Side-chain requirements of a nanobody directed at a RidA family protein

The site considered here, on a RidA family protein from Myxococcia, posed a problem of mixed chemistry. Its helices, strands and loops placed aliphatic side chains close to charged residues and polar backbone groups. A binder covering such a surface must fit the nonpolar parts while compensating the polar ones for the water they lose.

The target sequence was: MQTQYDDWHIAPGLLVGDTLYCSGQIGIGPDGSLSSDPATQFAQAFETVGKILEAAGGGFEDIVEISSFHIDLLDHMETFTKTRAHYIQKPYPAETAVGVAELGIPGALVEIKATAVLQGSQE

The starting binder, a nanobody (VHH) of 113 residues, was: DVQLQASGGGSVQAGGSLRLSCVASQNLSGFWGIGWYRQVPGSQRERVALIFMGQEGYAGSVEGRFTISRDNAKNSIYLQMNNLKPEDSAVYYCRAAFDDDYWGQGTQVTVSS

All structures and effects came from computing and comparing predicted complexes, and none was measured. Residues were numbered sequentially along each chain, without an antibody numbering scheme. Each mutant was made from, and compared with, the best design up to that point, termed the current lead. The first lead was the starting nanobody, which could not be placed on the target with confidence.

1. For the R95->L mutant in CDR3, the predicted strength of binding fell. Neither the arginine nor the leucine form had a dependable position on the target, so contacts could not explain the cost of exchanging a positive charge for an aliphatic group. R95 was retained.

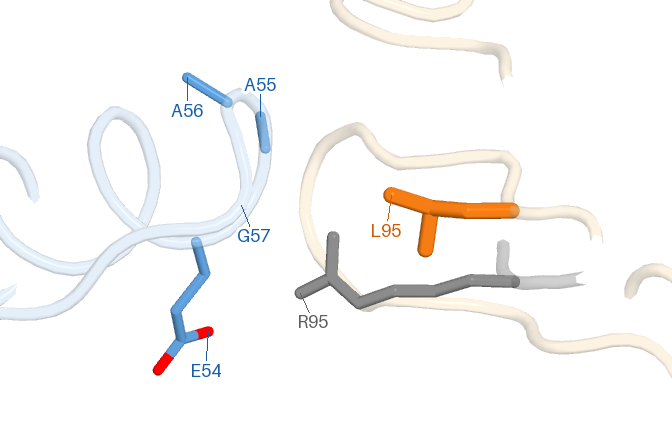
R95->L near target E54, A55, A56 and G57, with the old side chain in gray, the new one in orange and target residues in blue. In every panel, a dashed line is a polar contact in that particular model; only those that persist from model to model count as bonds in the text.

2. The CDR3 mutation D101->A gave a predicted gain of affinity. The nanobody now adopted a defined pose, with A101 just reaching E54 on a target helix. An aspartate there would have faced another carboxylate, so relief of charge repulsion was a plausible cause. This mutant became the current lead.

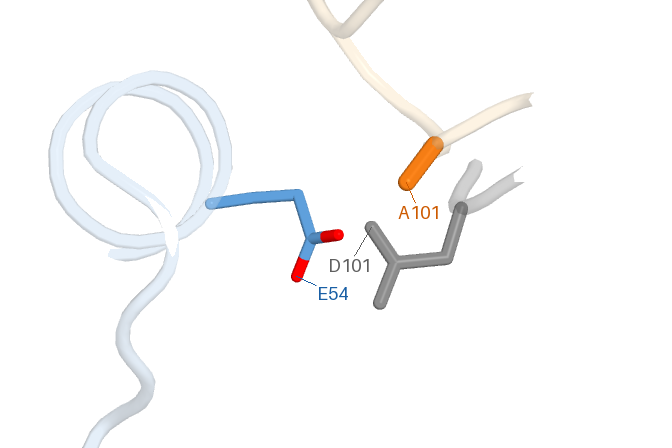
D101->A shown with target E54.

3. With F31->P in CDR1, I51->F in CDR2 and F98->Y in CDR3, the modelled interface was likely worse than that of the current lead. Binder positions 31 and 51 made no lasting contact before or after, while Y98 gave up the marginal contacts of F98 with target K51 and E54. Elsewhere, binder A97 settled against target A55, and binder D99 left target K51. No single mutation could be blamed, and none was kept.

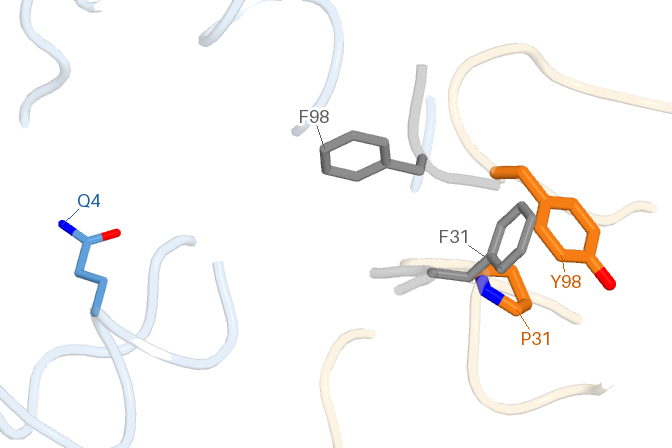
F98->Y and F31->P shown with target Q4.

4. The complex bearing Q55->M in CDR2 and D99->N and A101->L in CDR3 was predicted to be far looser than that of the current lead. Binder Q55 had grazed target L14 and L15, D99 had rested on target K51, and A101 had lain at the edge of target E54. The mutant had no reliable pose. Loss of charge beside the lysine or added bulk beside the glutamate may have contributed, but the effects were not separable.

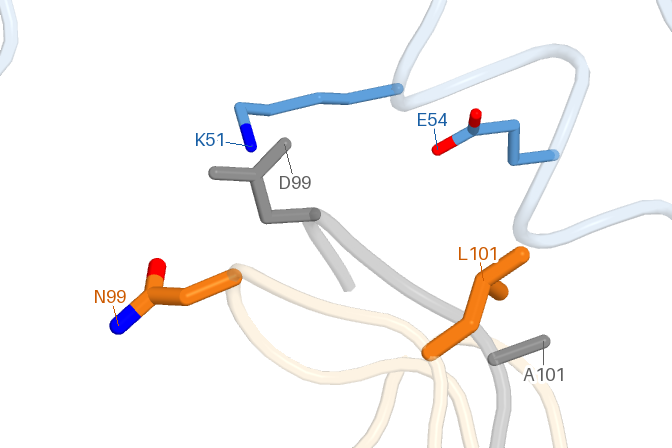
D99->N and A101->L shown with target K51 and E54.

5. For the mutant combining L28->Q and G33->V in CDR1 with D99->E in CDR3, computed binding weakened sharply. Binder L28 had made no regular contact, G33 had skimmed target A55, and D99 had lain against target K51. Afterwards the nanobody could not be placed reliably. Since glutamate preserved the charge, its extra length or crowding by the branched valine offered possible explanations.

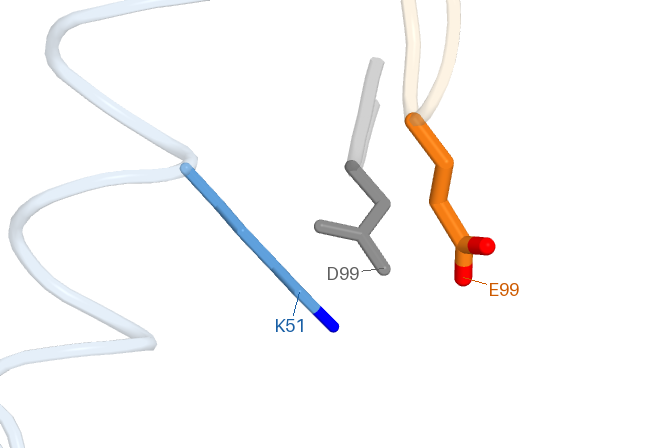
D99->E shown with target K51.

6. Together, F31->H, L50->F and A101->D produced a large predicted loss of affinity. Binder F31 had lain outside the interface, L50 in CDR2 had covered target A56, and A101 had just reached target E54. The defined pose disappeared. Restoring the starting aspartate probably restored its repulsion from that glutamate, although the larger ring at position 50 may also have fitted poorly.

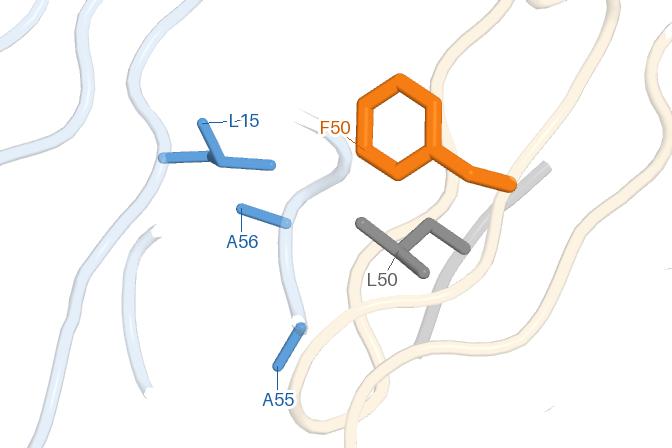
L50->F shown with target L15, A55 and A56.

7. With G54->M in CDR2, the modelled interface was about as good as that of the current lead. Neither residue held a contact with the target. Among their neighbours, binder Q55 gained packing against target L14 while binder M53 lost it against target G13, changes that may have offset each other. The glycine was kept.

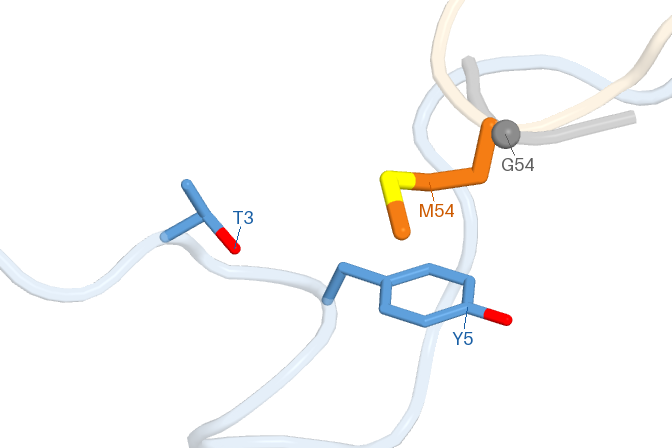
G54->M shown with target T3 and Y5.

8. The complex bearing G30->A in CDR1 and R95->P and D99->G in CDR3 was expected to be much looser. Binder G30 had made no stable contact, but R95 had held target E54 through both a salt bridge and a hydrogen bond to its backbone, and D99 had leaned on target K51. No credible pose remained. Proline and glycine could not reproduce those side-chain interactions and may also have altered the loop's shape.

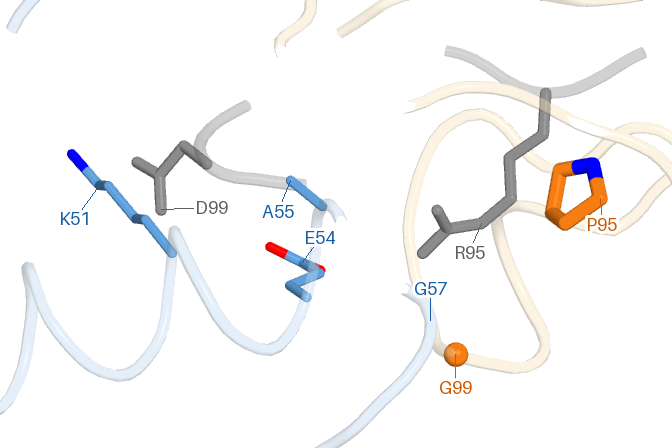
R95->P and D99->G shown with target K51, E54, A55 and G57.

9. For the S29->D mutant in CDR1, the predicted strength of binding stayed roughly level. Neither serine nor aspartate engaged the target consistently, which suggested that the added charge remained in solvent. The mutation was not carried forward.

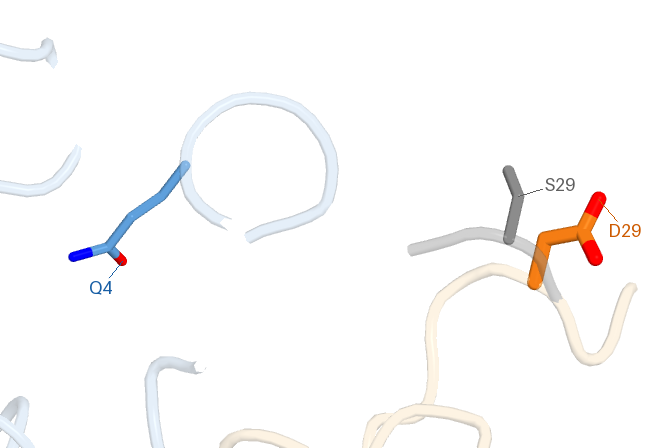
S29->D shown with target Q4.

10. The CDR2 mutation L50->K brought a large predicted loss of affinity. Leucine had packed against target A56, whereas the lysine mutant had no trustworthy placement. An alanine methyl group offers nothing to stabilize a charge, so the cost of burying the lysine was a likely cause. As a single mutation, this pointed directly to a preference for a nonpolar residue at binder position 50.

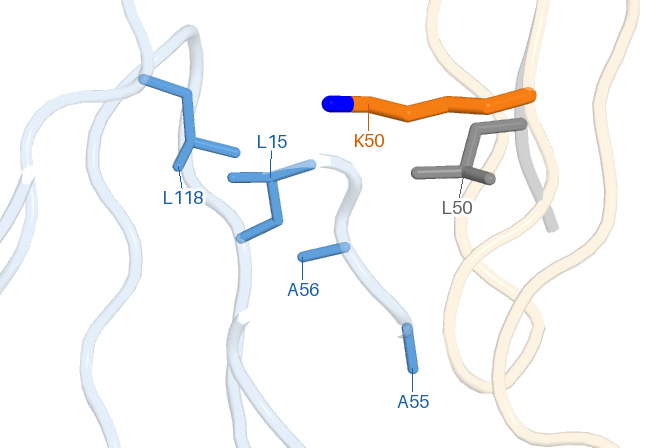
L50->K shown with target L15, A55, A56 and L118.

11. With F31->W in CDR1, the computed interface was likely on a par with that of the current lead. Neither aromatic ring maintained contact with the target, so the larger indole was apparently accommodated without adding useful surface. F31 was retained.

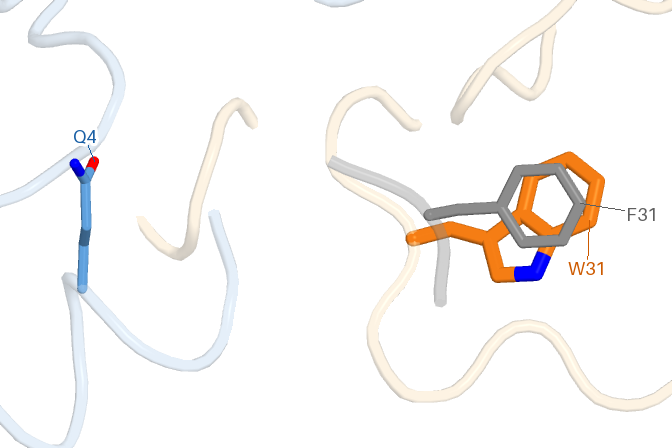
F31->W shown with target Q4.

12. The complex bearing F31->T was predicted to be looser than that of the current lead. Position 31 again made no persistent contact, but CDR3 changed: A97 packed against target A55, A101 formed a backbone hydrogen bond to target E54, and D99 parted from target K51. Given that tryptophan had been tolerated, an aromatic residue here may have supported the binding loops indirectly.

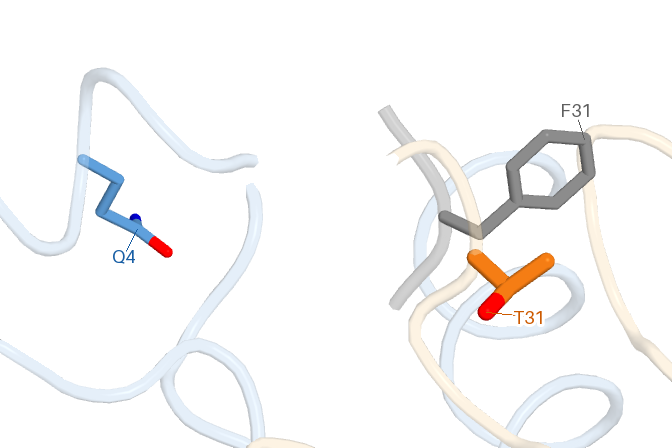
F31->T shown with target Q4.

13. For the G57->N mutant in CDR2, the predicted strength of binding grew. Glycine had made no sustained contact, whereas asparagine lay against L15 on a target strand and hydrogen-bonded to the backbone of target G17 in the adjoining loop. The short amide appeared well suited to a place where a nonpolar side chain bordered accessible backbone. This mutant became the current lead.

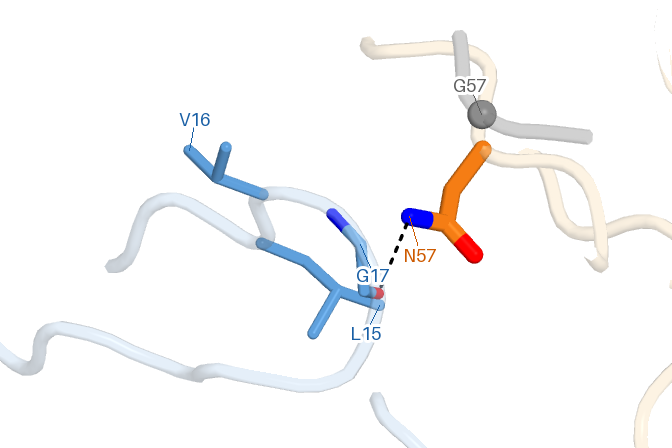
G57->N shown with target L15, V16 and G17.

14. The CDR2 mutations M53->F, Q55->N and E56->L jointly gave a predicted gain of affinity. F53 kept the methionine's packing against target P12, G13 and I52 but lost target M1. N55 still touched target L14, and exchanged the glutamine's hydrogen bond to the target L15 backbone for one to target Y5. Binder N57 now bonded to that backbone, while binder position 56 remained without a steady partner. The extended hydrogen-bond network and rigid ring may both have helped, although neither was tested alone. All three mutations entered the current lead.

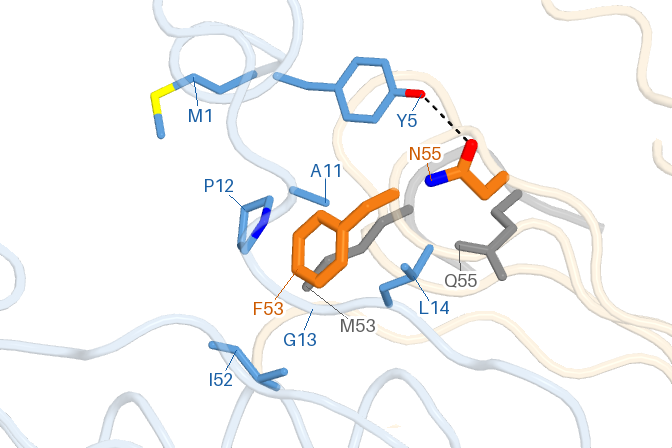
M53->F and Q55->N shown with target M1, Y5, P12, G13, L14 and I52.

15. With N57->T, the modelled interface was likely poorer than that of the current lead. Threonine preserved the packing against target L15 but lost the hydrogen bonds to the backbone of target L15 and G17. Its hydroxyl presumably lacked the reach and geometry of the amide, implying that the value of N57 lay largely in those bonds. Asparagine was retained.

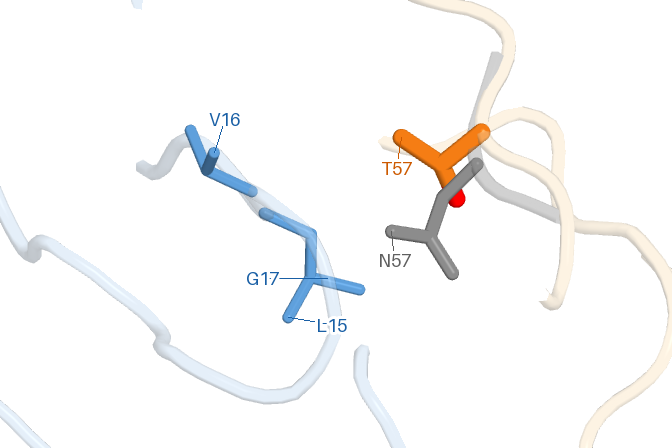
N57->T shown with target L15, V16 and G17.

16. The complex bearing F52->L in CDR2 and F98->G and D100->G in CDR3 was predicted to be tighter. Binder F52 had spanned target G13, L14, L15, L20, A55 and A56, of which leucine kept only the alanines. Neighbouring F53, however, gained packing against target Y5 and a backbone hydrogen bond to target Q2. F98 had brushed target K51 and D100 had lacked a regular partner, whereas both glycines lightly touched target E54. Binder W32 lost contact with target I52, and the salt bridges from binder R95 and D99 to target E54 and K51, respectively, disappeared. Contacts alone therefore did not explain the gain. Better seating of F53, or removal of another carboxylate near target E54, may have outweighed the losses. This mutant became the current lead.

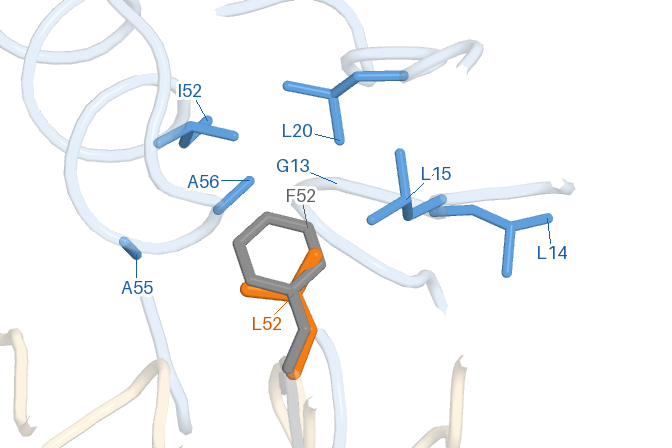
F52->L shown with target G13, L14, L15, L20, A55 and A56.

17. For the mutant combining L50->M and F53->Y in CDR2 with A97->P in CDR3, the computed strength of binding declined. M50 still covered target A56, and P97 added target E54 to the alanine's contact with target A55. Y53 kept target P12, G13 and I52 and gained target A55, but lost target M1, Y5 and the backbone bond to Q2. Binder D99 gained a backbone hydrogen bond to target E54, while binder W32 and A101 stopped packing against target K51 and E54, respectively. The added hydroxyl may have shifted the ring away from the target's N-terminal segment, although its effect was not isolated. The current lead was unchanged.

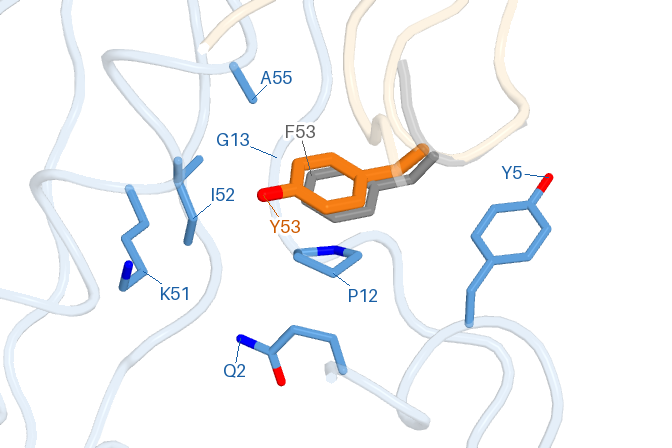
F53->Y shown with target Q2, Y5, P12, G13, I52 and A55.

18. The combination of W32->I in CDR1, L52->V in CDR2 and A97->K in CDR3 led to a large predicted loss of affinity. Tryptophan had reached target M1, K51 and A55, but isoleucine reached only the last. V52 kept the leucine's contacts with target A55 and A56, and K97 stayed on target A55 while adding packing and a salt bridge with target E54. Binder F53 gained target A55 but lost target Q2 and Y5, and binder framework residue R47 came off target L15. The new salt bridge apparently could not compensate for the diminished packing, and the mutant was discarded.

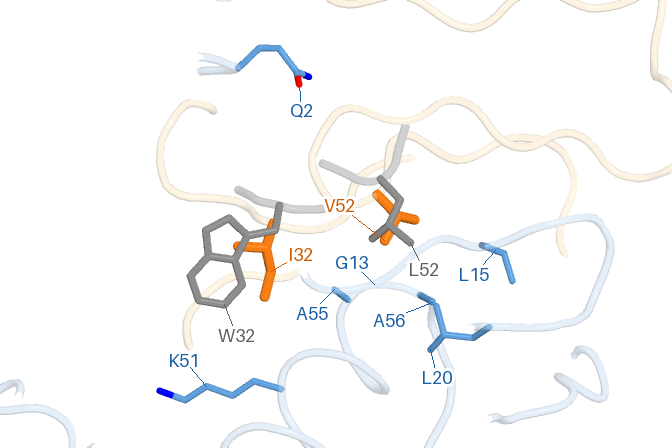
L52->V and W32->I shown with target Q2, G13, L15, L20, K51, A55 and A56.

The best design overall was mutant 16, which carried F52->L, M53->F, Q55->N, E56->L, G57->N, F98->G, D100->G and D101->A. It was predicted to bind far better than the starting nanobody, and its interface was modelled with confidence.

Its sequence was: DVQLQASGGGSVQAGGSLRLSCVASQNLSGFWGIGWYRQVPGSQRERVALILFGNLNYAGSVEGRFTISRDNAKNSIYLQMNNLKPEDSAVYYCRAAGDGAYWGQGTQVTVSS

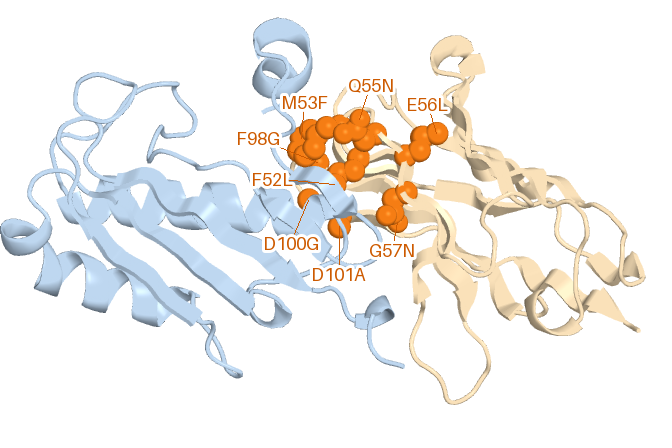
The whole final complex, with the target in pale blue, the binder in pale orange and side chains that differ from the start as orange spheres.

Taken together, the predictions favored a nonpolar centre on the binder. Leucines at positions 50 and 52 covered the helical patch formed by target A55 and A56. Phenylalanine at 53 lay against target M1, Y5, P12, G13 and I52, and tryptophan at 32 spanned target M1, K51 and A55. Beside this centre, short amides were favored: N57 for the backbone of target L15 and G17, and N55 for target Y5. Single mutations supported the choices at 50 and 57, whereas those at 32, 52, 53 and 55 rested on combined mutations and modelled contacts.

At the margins, the favored design kept arginine at 95, bonded to the backbone of target E54, and small uncharged residues at 97, 98, 100 and 101 along the same helix. Binder R47, which was never varied, packed against target L15, bonded to the backbone of target G17 and formed a salt bridge with target D18. The predictions argued against lysine at binder position 50, aspartate at 101, leucine at 95, and threonine in place of either the amide at 57 or the aromatic ring at 31. Overall, they appeared to favor well-fitted nonpolar packing and hydrogen bonds to the target backbone over additional salt bridges.